# Substitutions in a minibinder against a DSBA-like thioredoxin domain

The target is a DSBA-like thioredoxin domain-containing protein from Bacteroidota.

Target sequence: MKLIYVYDALCGWCYGFSPVITEFHQNHEEELDFEVLSGGMITGSRIGPIGEVAGYISKAYKDVERATGVTFGQSFLEDILEEGSAVFTSIPPAIALTVFKQHQPGQAVAFAARLQKAIYYDGIEPVDYEAYGELAAEFGLEPSSFVAEMKQNENLQRAREEFRRASGFGVTGFPTVLLQHNGQTTVLARGYMPLPRLEAAYQQAME

Starting binder: GTIGTLLFIVAVFYQDFANPPSPELVDNIIELVKEKFGKDKEHAKIIEKVLEVLEKVKKTLDVKLVEELIDYLEEEDQ

The predicted pose of the binder on its target:
Amino acid sequence: MKLIYVYDALCGWCYGFSPVITEFHQNHEEELDFEVLSGGMITGSRIGPIGEVAGYISKAYKDVERATGVTFGQSFLEDILEEGSAVFTSIPPAIALTVFKQHQPGQAVAFAARLQKAIYYDGIEPVDYEAYGELAAEFGLEPSSFVAEMKQNENLQRAREEFRRASGFGVTGFPTVLLQHNGQTTVLARGYMPLPRLEAAYQQAME
Amino acid sequence: GTIGTLLFIVAVFYQDFANPPSPELVDNIIELVKEKFGKDKEHAKIIEKVLEVLEKVKKTLDVKLVEELIDYLEEEDQ
Repeated sequence: MKLIYVYDALCGWCYGFSPVITEFHQNHEEELDFEVLSGGMITGSRIGPIGEVAGYISKAYKDVERATGVTFGQSFLEDILEEGSAVFTSIPPAIALTVFKQHQPGQAVAFAARLQKAIYYDGIEPVDYEAYGELAAEFGLEPSSFVAEMKQNENLQRAREEFRRASGFGVTGFPTVLLQHNGQTTVLARGYMPLPRLEAAYQQAME
Repeated sequence: GTIGTLLFIVAVFYQDFANPPSPELVDNIIELVKEKFGKDKEHAKIIEKVLEVLEKVKKTLDVKLVEELIDYLEEEDQ
């Protein structure tokens, strides 16, 4: 049985969902194979500086905090959101995830959560490749080697393949949780849900 | 440019529809578009279309309208 978590590192609701999917992974890692896919929310001509949407995000993040209990960090709110020049692109964190998965596929849920915390709590710029090397070092990988892998064209192509796979499942919003069991694909979650609801959806899909 | 910036704004807004935004948050996007582009004569028809669709989104919270708006903007960007 395979569980597919489709997310995007720039999705604030996925940041709020990180504690839920982390605990779900811990509860079910013995019976489920977990895969994390980057969805490619902000790519190509959609890429822009965060200041263009800061008026919206400065209100929307509070709904995420209220519903999920996560905290958006002061460094993100002041140094990234208020400052406004940081380029919002899903590409570098998607590359970081697919490089990380080649080294430690069993830790992909944890690394995805760490990427989101780095963006929304620590306040890293999404284009700061050195920052992703430092995150990989927390998992025992060599940071300069990790960054070098992120710059290889084949890893950009692997990230784009993940975007295509997510689209191929019909995923249009994040987070999305899919269960593959007995040749069938079931949607367990569309958008944020608390752990008890995700557990209930999983048990119902197993019947 | 203008179309690219509109596409960025709508794409960021679209991600929230898995957890649908309040009408107040839709108003926030409408006001953002008016403030940034309200006087852009070169793209006036495109901006008017964007605002018209966003007003329908405010009333219905129908994610398909946002998807259609993204498709429209991507076509105009070409």

All structures and binding changes here come from a computational model judging predicted interfaces, not from measurements.

## G1K and V12I

Binder Gly1 has no steady contact, while Val12 rests on target Val53 and Ile57. Can this mutant out-bind the starting design?

Yes, it is predicted to, and it becomes the template, the best design so far, on which new mutants are built. Lys1 grazes target Glu52, and Ile12 adds target Ile42 and Tyr56 to its partners. The extra carbon probably fills this hydrophobic patch better, though the two substitutions are not tested separately.

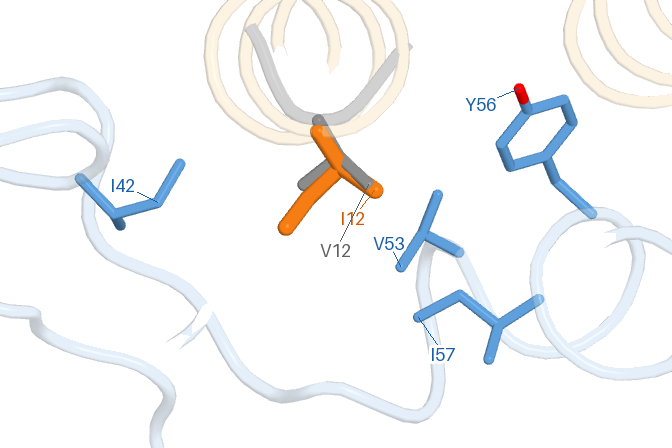
V12I beside target Ile42, Val53, Tyr56 and Ile57, with the old side chain gray, the new one orange and target residues blue. Throughout, dashed lines are the polar contacts of just the one model drawn; the text counts only contacts that most of the models share.

## F8R and Q15D

Binder Phe8 nestles among target Ile42, Arg46, Gly48 to Ile50, Glu52, Val53 and Phe88, and Gln15 touches target Met41. Is this mutant a gain, a loss or neutral?

A predicted loss. Arg8 forms a salt bridge with target Glu52, and Asp15 with target Arg46, but most of the ring's packing disappears. Exposed charge pairs probably cannot replace a buried aromatic group.

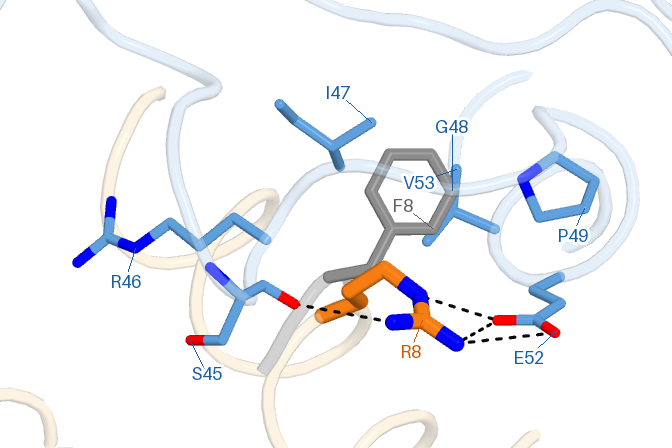
F8R with target Arg46, Gly48, Pro49, Glu52 and Val53.

## Y14S and K36E

Binder Tyr14 hydrogen-bonds to the backbone of target Thr172, and Lys36 pairs with target Glu52. Are these substitutions likely to hurt the interaction?

Yes, severely, according to the model. Neither new residue holds a steady contact. Serine is probably too short to reach, and glutamate cannot pair with another acid.

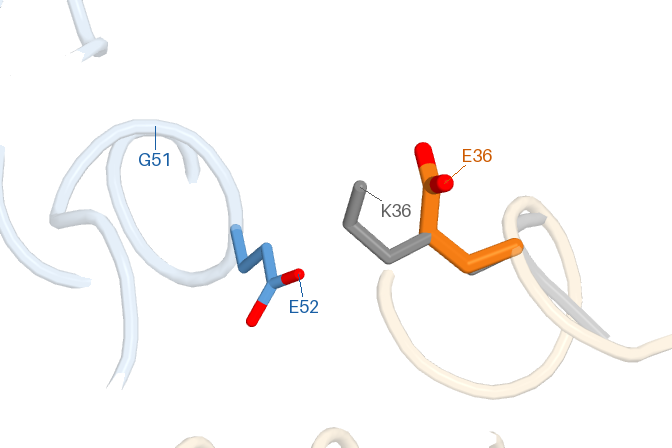
K36E near target Gly51 and Glu52.

## L7Q and I29M

Binder Leu7 only brushes target Ser45 and Arg46, and Ile29 leans on target Tyr56. Does this mutant weaken or strengthen the grip?

Neither: the predicted grip is essentially unchanged, so the template stays. Both new residues keep the same partners, suggesting that position 7 is peripheral and that methionine can supply the nonpolar surface at 29.

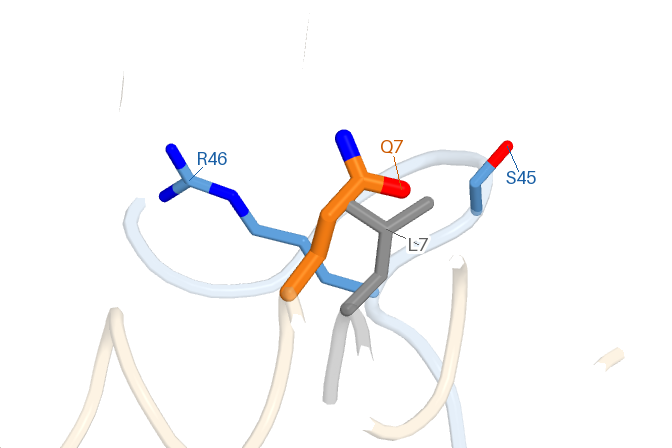
L7Q beside target Ser45 and Arg46.

## F13W and E74D

Binder Phe13 lies against target Tyr56, and Glu74 forms a salt bridge with target Arg46. Can this mutant beat the template?

No, it is predicted to fall far short. Both contacts survive, but binder Thr5, Phe8 and Ile12 lose target Glu52, Ile50 and Ile57, respectively. A larger ring or shorter acid may shift the first helix.

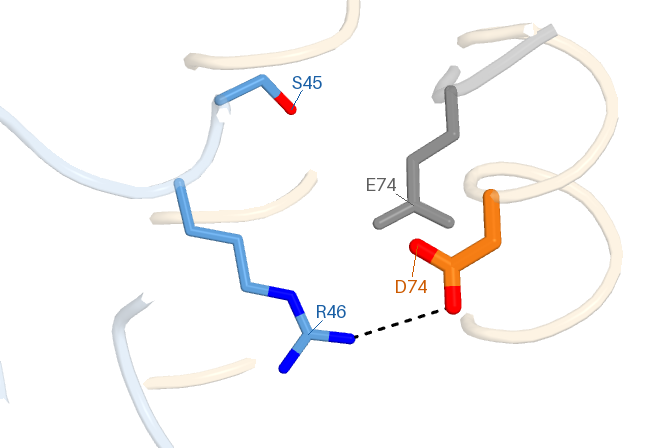
E74D beside target Ser45 and Arg46.

## L25D and I29L

Binder Leu25 covers target Tyr56, Lys59 and Ala60, and Ile29 also meets that tyrosine. Does this pair count as a gain, a loss or neutral?

A loss, as modelled. Leu29 keeps its contact, but Asp25 gives up the packing and sits near target Asp63, where like charges probably repel.

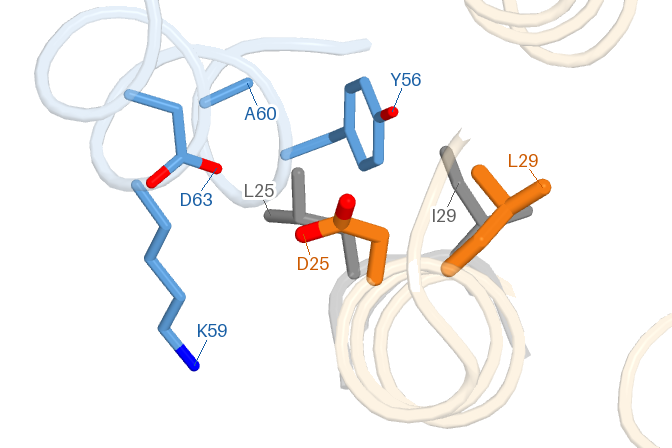
L25D and I29L with target Tyr56, Lys59, Ala60 and Asp63.

## D16A and L25N

Binder Asp16 hydrogen-bonds to target Tyr56, and Leu25 touches that ring along with target Lys59 and Ala60. Would replacing both harm binding?

No, predicted binding stays about the same, and the template is kept. Asn25 retains target Tyr56. In a shifted pose, Ala16 touches target Met41 and makes backbone hydrogen bonds with target Gly12 and Trp13, perhaps offsetting what is lost.

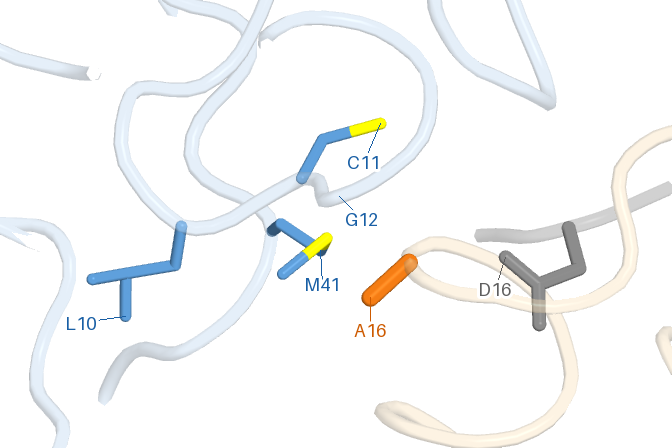
D16A near target Cys11, Gly12 and Met41, with the old binder laid onto the new pose.

## I9Y and L25Q

Binder Ile9 sits on target Val53, and Leu25 on target Tyr56, Lys59 and Ala60. Does the hold tighten or loosen?

The predicted hold loosens greatly. Tyr9 adds a hydrogen bond to the backbone of target Glu52, and Gln25 moves to target Trp13 and Asp63. Binder Phe8 and Ile12 both lose packing, so the bulky tyrosine may be displacing their helix.

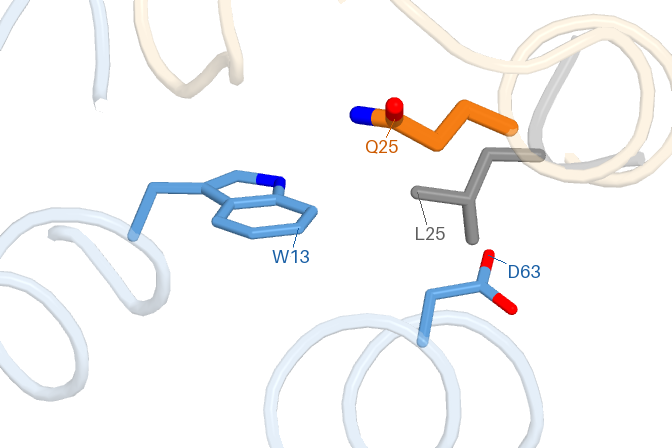
L25Q near target Trp13 and Asp63, with the old binder laid onto the new pose.

## L7Y and N19K

Binder Leu7 skims target Ser45 and Arg46. Asn19 touches target Trp13, Gly191 and Tyr192, hydrogen-bonding to the backbone of the last. Can this mutant outdo the template?

No, its computed binding is far weaker. Lys19 keeps all but target Gly191. Tyr7 hydrogen-bonds to target Arg46, whose salt bridge with binder Glu74 vanishes, so the new ring may compete for that arginine.

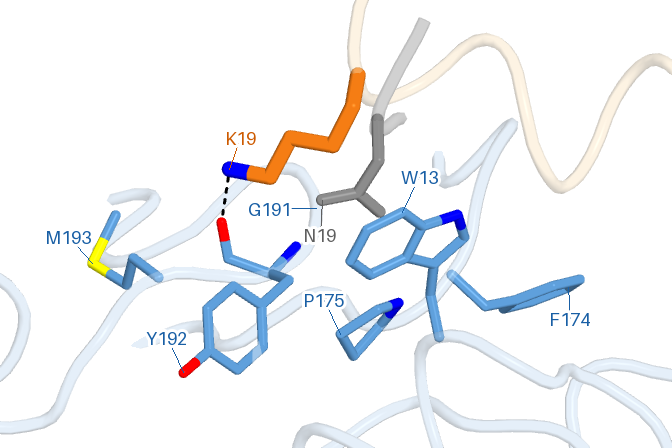
N19K with target Trp13, Gly191 and Tyr192.

## Q15D and D16N

Binder Gln15 meets target Met41, while Asp16 hydrogen-bonds to target Tyr56. Is the result a gain, a loss or neutral?

The model predicts a loss. Asp15 adds target Cys11 and Gly12, and Asn16 switches its hydrogen bond to target Trp13. The contacts do not clearly explain this, though both Asp15 mutants fare worse, hinting that a charge is costly here.

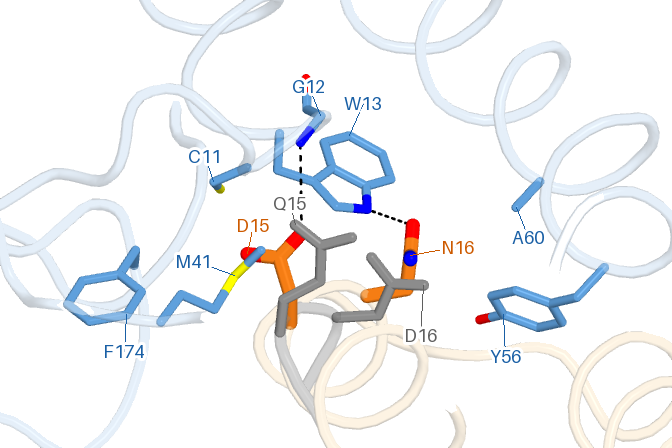
Q15D and D16N with target Cys11, Gly12, Trp13, Met41 and Tyr56.

## I9L and Q15W

Binder Ile9 touches target Val53, and Gln15 touches target Met41. Is this pair likely to damage the interaction?

Yes, the expected damage is large. Leu9 adds target Tyr56, and Trp15 spreads over target Thr172 to Phe174. However, binder Phe8, Ile12 and Asp16 each lose a packing contact, suggesting that the new shapes unseat the helix.

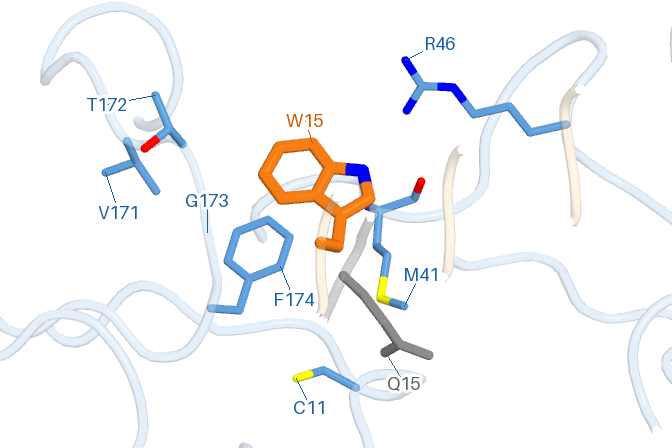
Q15W with target Met41, Thr172, Gly173 and Phe174.

## N19V and N28S

Binder Asn19 touches target Trp13, Gly191 and Tyr192, and Asn28 hydrogen-bonds to target Lys59. Is the grip weaker or stronger with these substitutions?

Neither, by prediction, so the template stands. Val19 keeps only target Trp13, and Ser28 still touches the lysine. Both asparagines' hydrogen bonds go and appear dispensable, perhaps because water can satisfy the same groups.

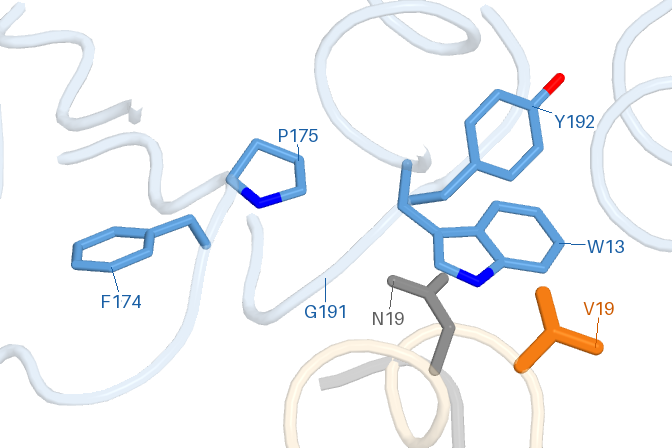
N19V with target Trp13, Gly191 and Tyr192.

## I9T and E74R

Binder Ile9 rests on target Val53, and Glu74 pairs with target Arg46. Can this mutant bind better than the template?

No, it trails far behind in the prediction. Thr9 scarcely reaches the valine, and Arg74 brings a positive charge up to the target's arginine. Lost packing and repulsion could both contribute.

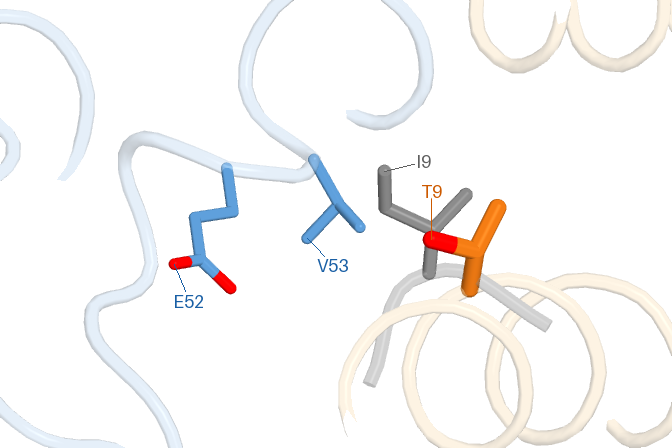
I9T beside target Glu52 and Val53.

## P20N and N28D

Binder Pro20, in a loop, has no steady contact, and Asn28 hydrogen-bonds to target Lys59. Gain, loss or neutral?

A large predicted gain, making this the new template. Asn20 reaches target Trp13, while Asp28 touches target Tyr56 and forms a salt bridge with Lys59. Complementary charge and a loop freed from proline's rigidity may both help.

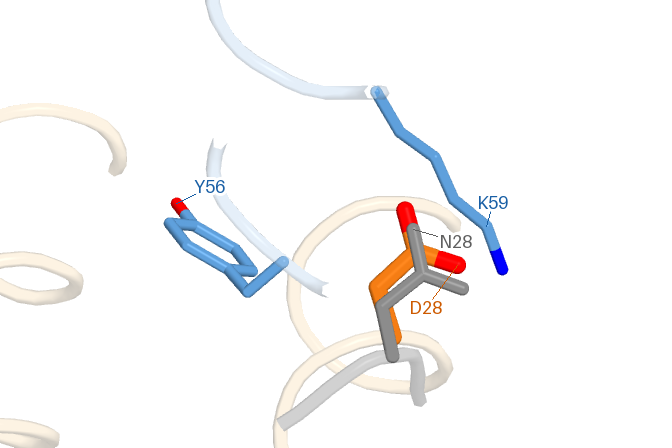
N28D with target Tyr56 and Lys59.

## A18S and D77E

Binder Ala18 has no steady partner, and Asp77 hydrogen-bonds to target Ser45. Will these substitutions hurt binding?

No, modelled binding is about level, and neither is kept. Ser18 stays unengaged and Glu77 preserves the hydrogen bond, so either acid seems to serve.

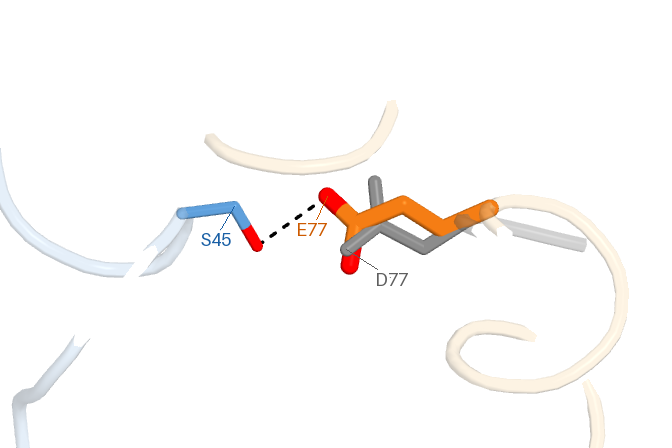
D77E beside target Ser45.

## I9M and K64E

Binder Ile9 contacts target Val53, while Lys64 has no steady contact. Does this mutant weaken or strengthen the hold?

Neither: the predicted hold is much the same, and the template remains. Glu64 makes no contact, and flexible Met9 appears to stand in adequately on the valine. Binder Lys36 loses its salt bridge with target Glu52, suggesting that this pair is not essential.

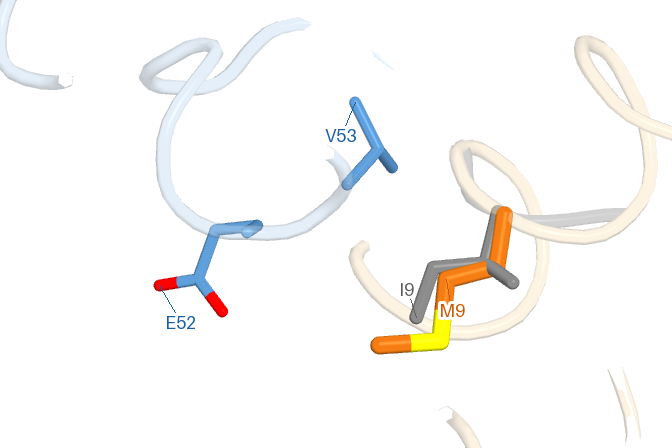
I9M beside target Glu52 and Val53.

## The final design

The best design carries G1K, V12I, P20N and N28D. It is predicted to bind far better than the start, with a confidently modelled interface.

Final binder: KTIGTLLFIVAIFYQDFANNPSPELVDDIIELVKEKFGKDKEHAKIIEKVLEVLEKVKKTLDVKLVEELIDYLEEEDQ

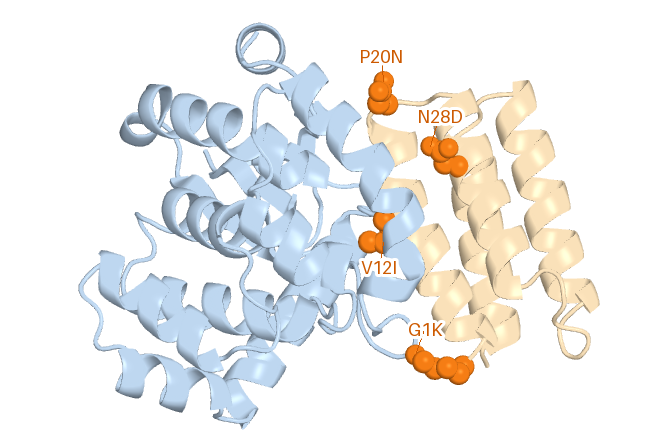
The final complex, with the target pale blue, the binder pale orange and the side chains that differ from the start as orange spheres.

## What does this target want from a binder?

Because substitutions come in pairs, lessons about single positions are inferences. The predictions favor a hydrophobic core on the binder's first helix: Phe8 in the pocket lined by target Ile42, Ile50, Val53 and Phe88, Ile12 reaching target Tyr56 and Ile57, and isoleucine or methionine at 9. Binder Phe13 and a nonpolar residue at 29 flank target Tyr56.

Around this core, they favor binder Asp28 opposite target Lys59, Glu74 opposite target Arg46, Tyr14 at target Thr172, neutral Gln15 by target Met41, and Asn20 against target Trp13. Binder positions 18, 64 and 77 tolerate the changes tried.

The predictions argue against facing target Arg46, Glu52 or Asp63 with a like charge, trading the Phe8 ring for a salt bridge, or adding larger aromatic side chains at 7, 9, 13 or 15. New contacts seem to be worth little when they disturb the core.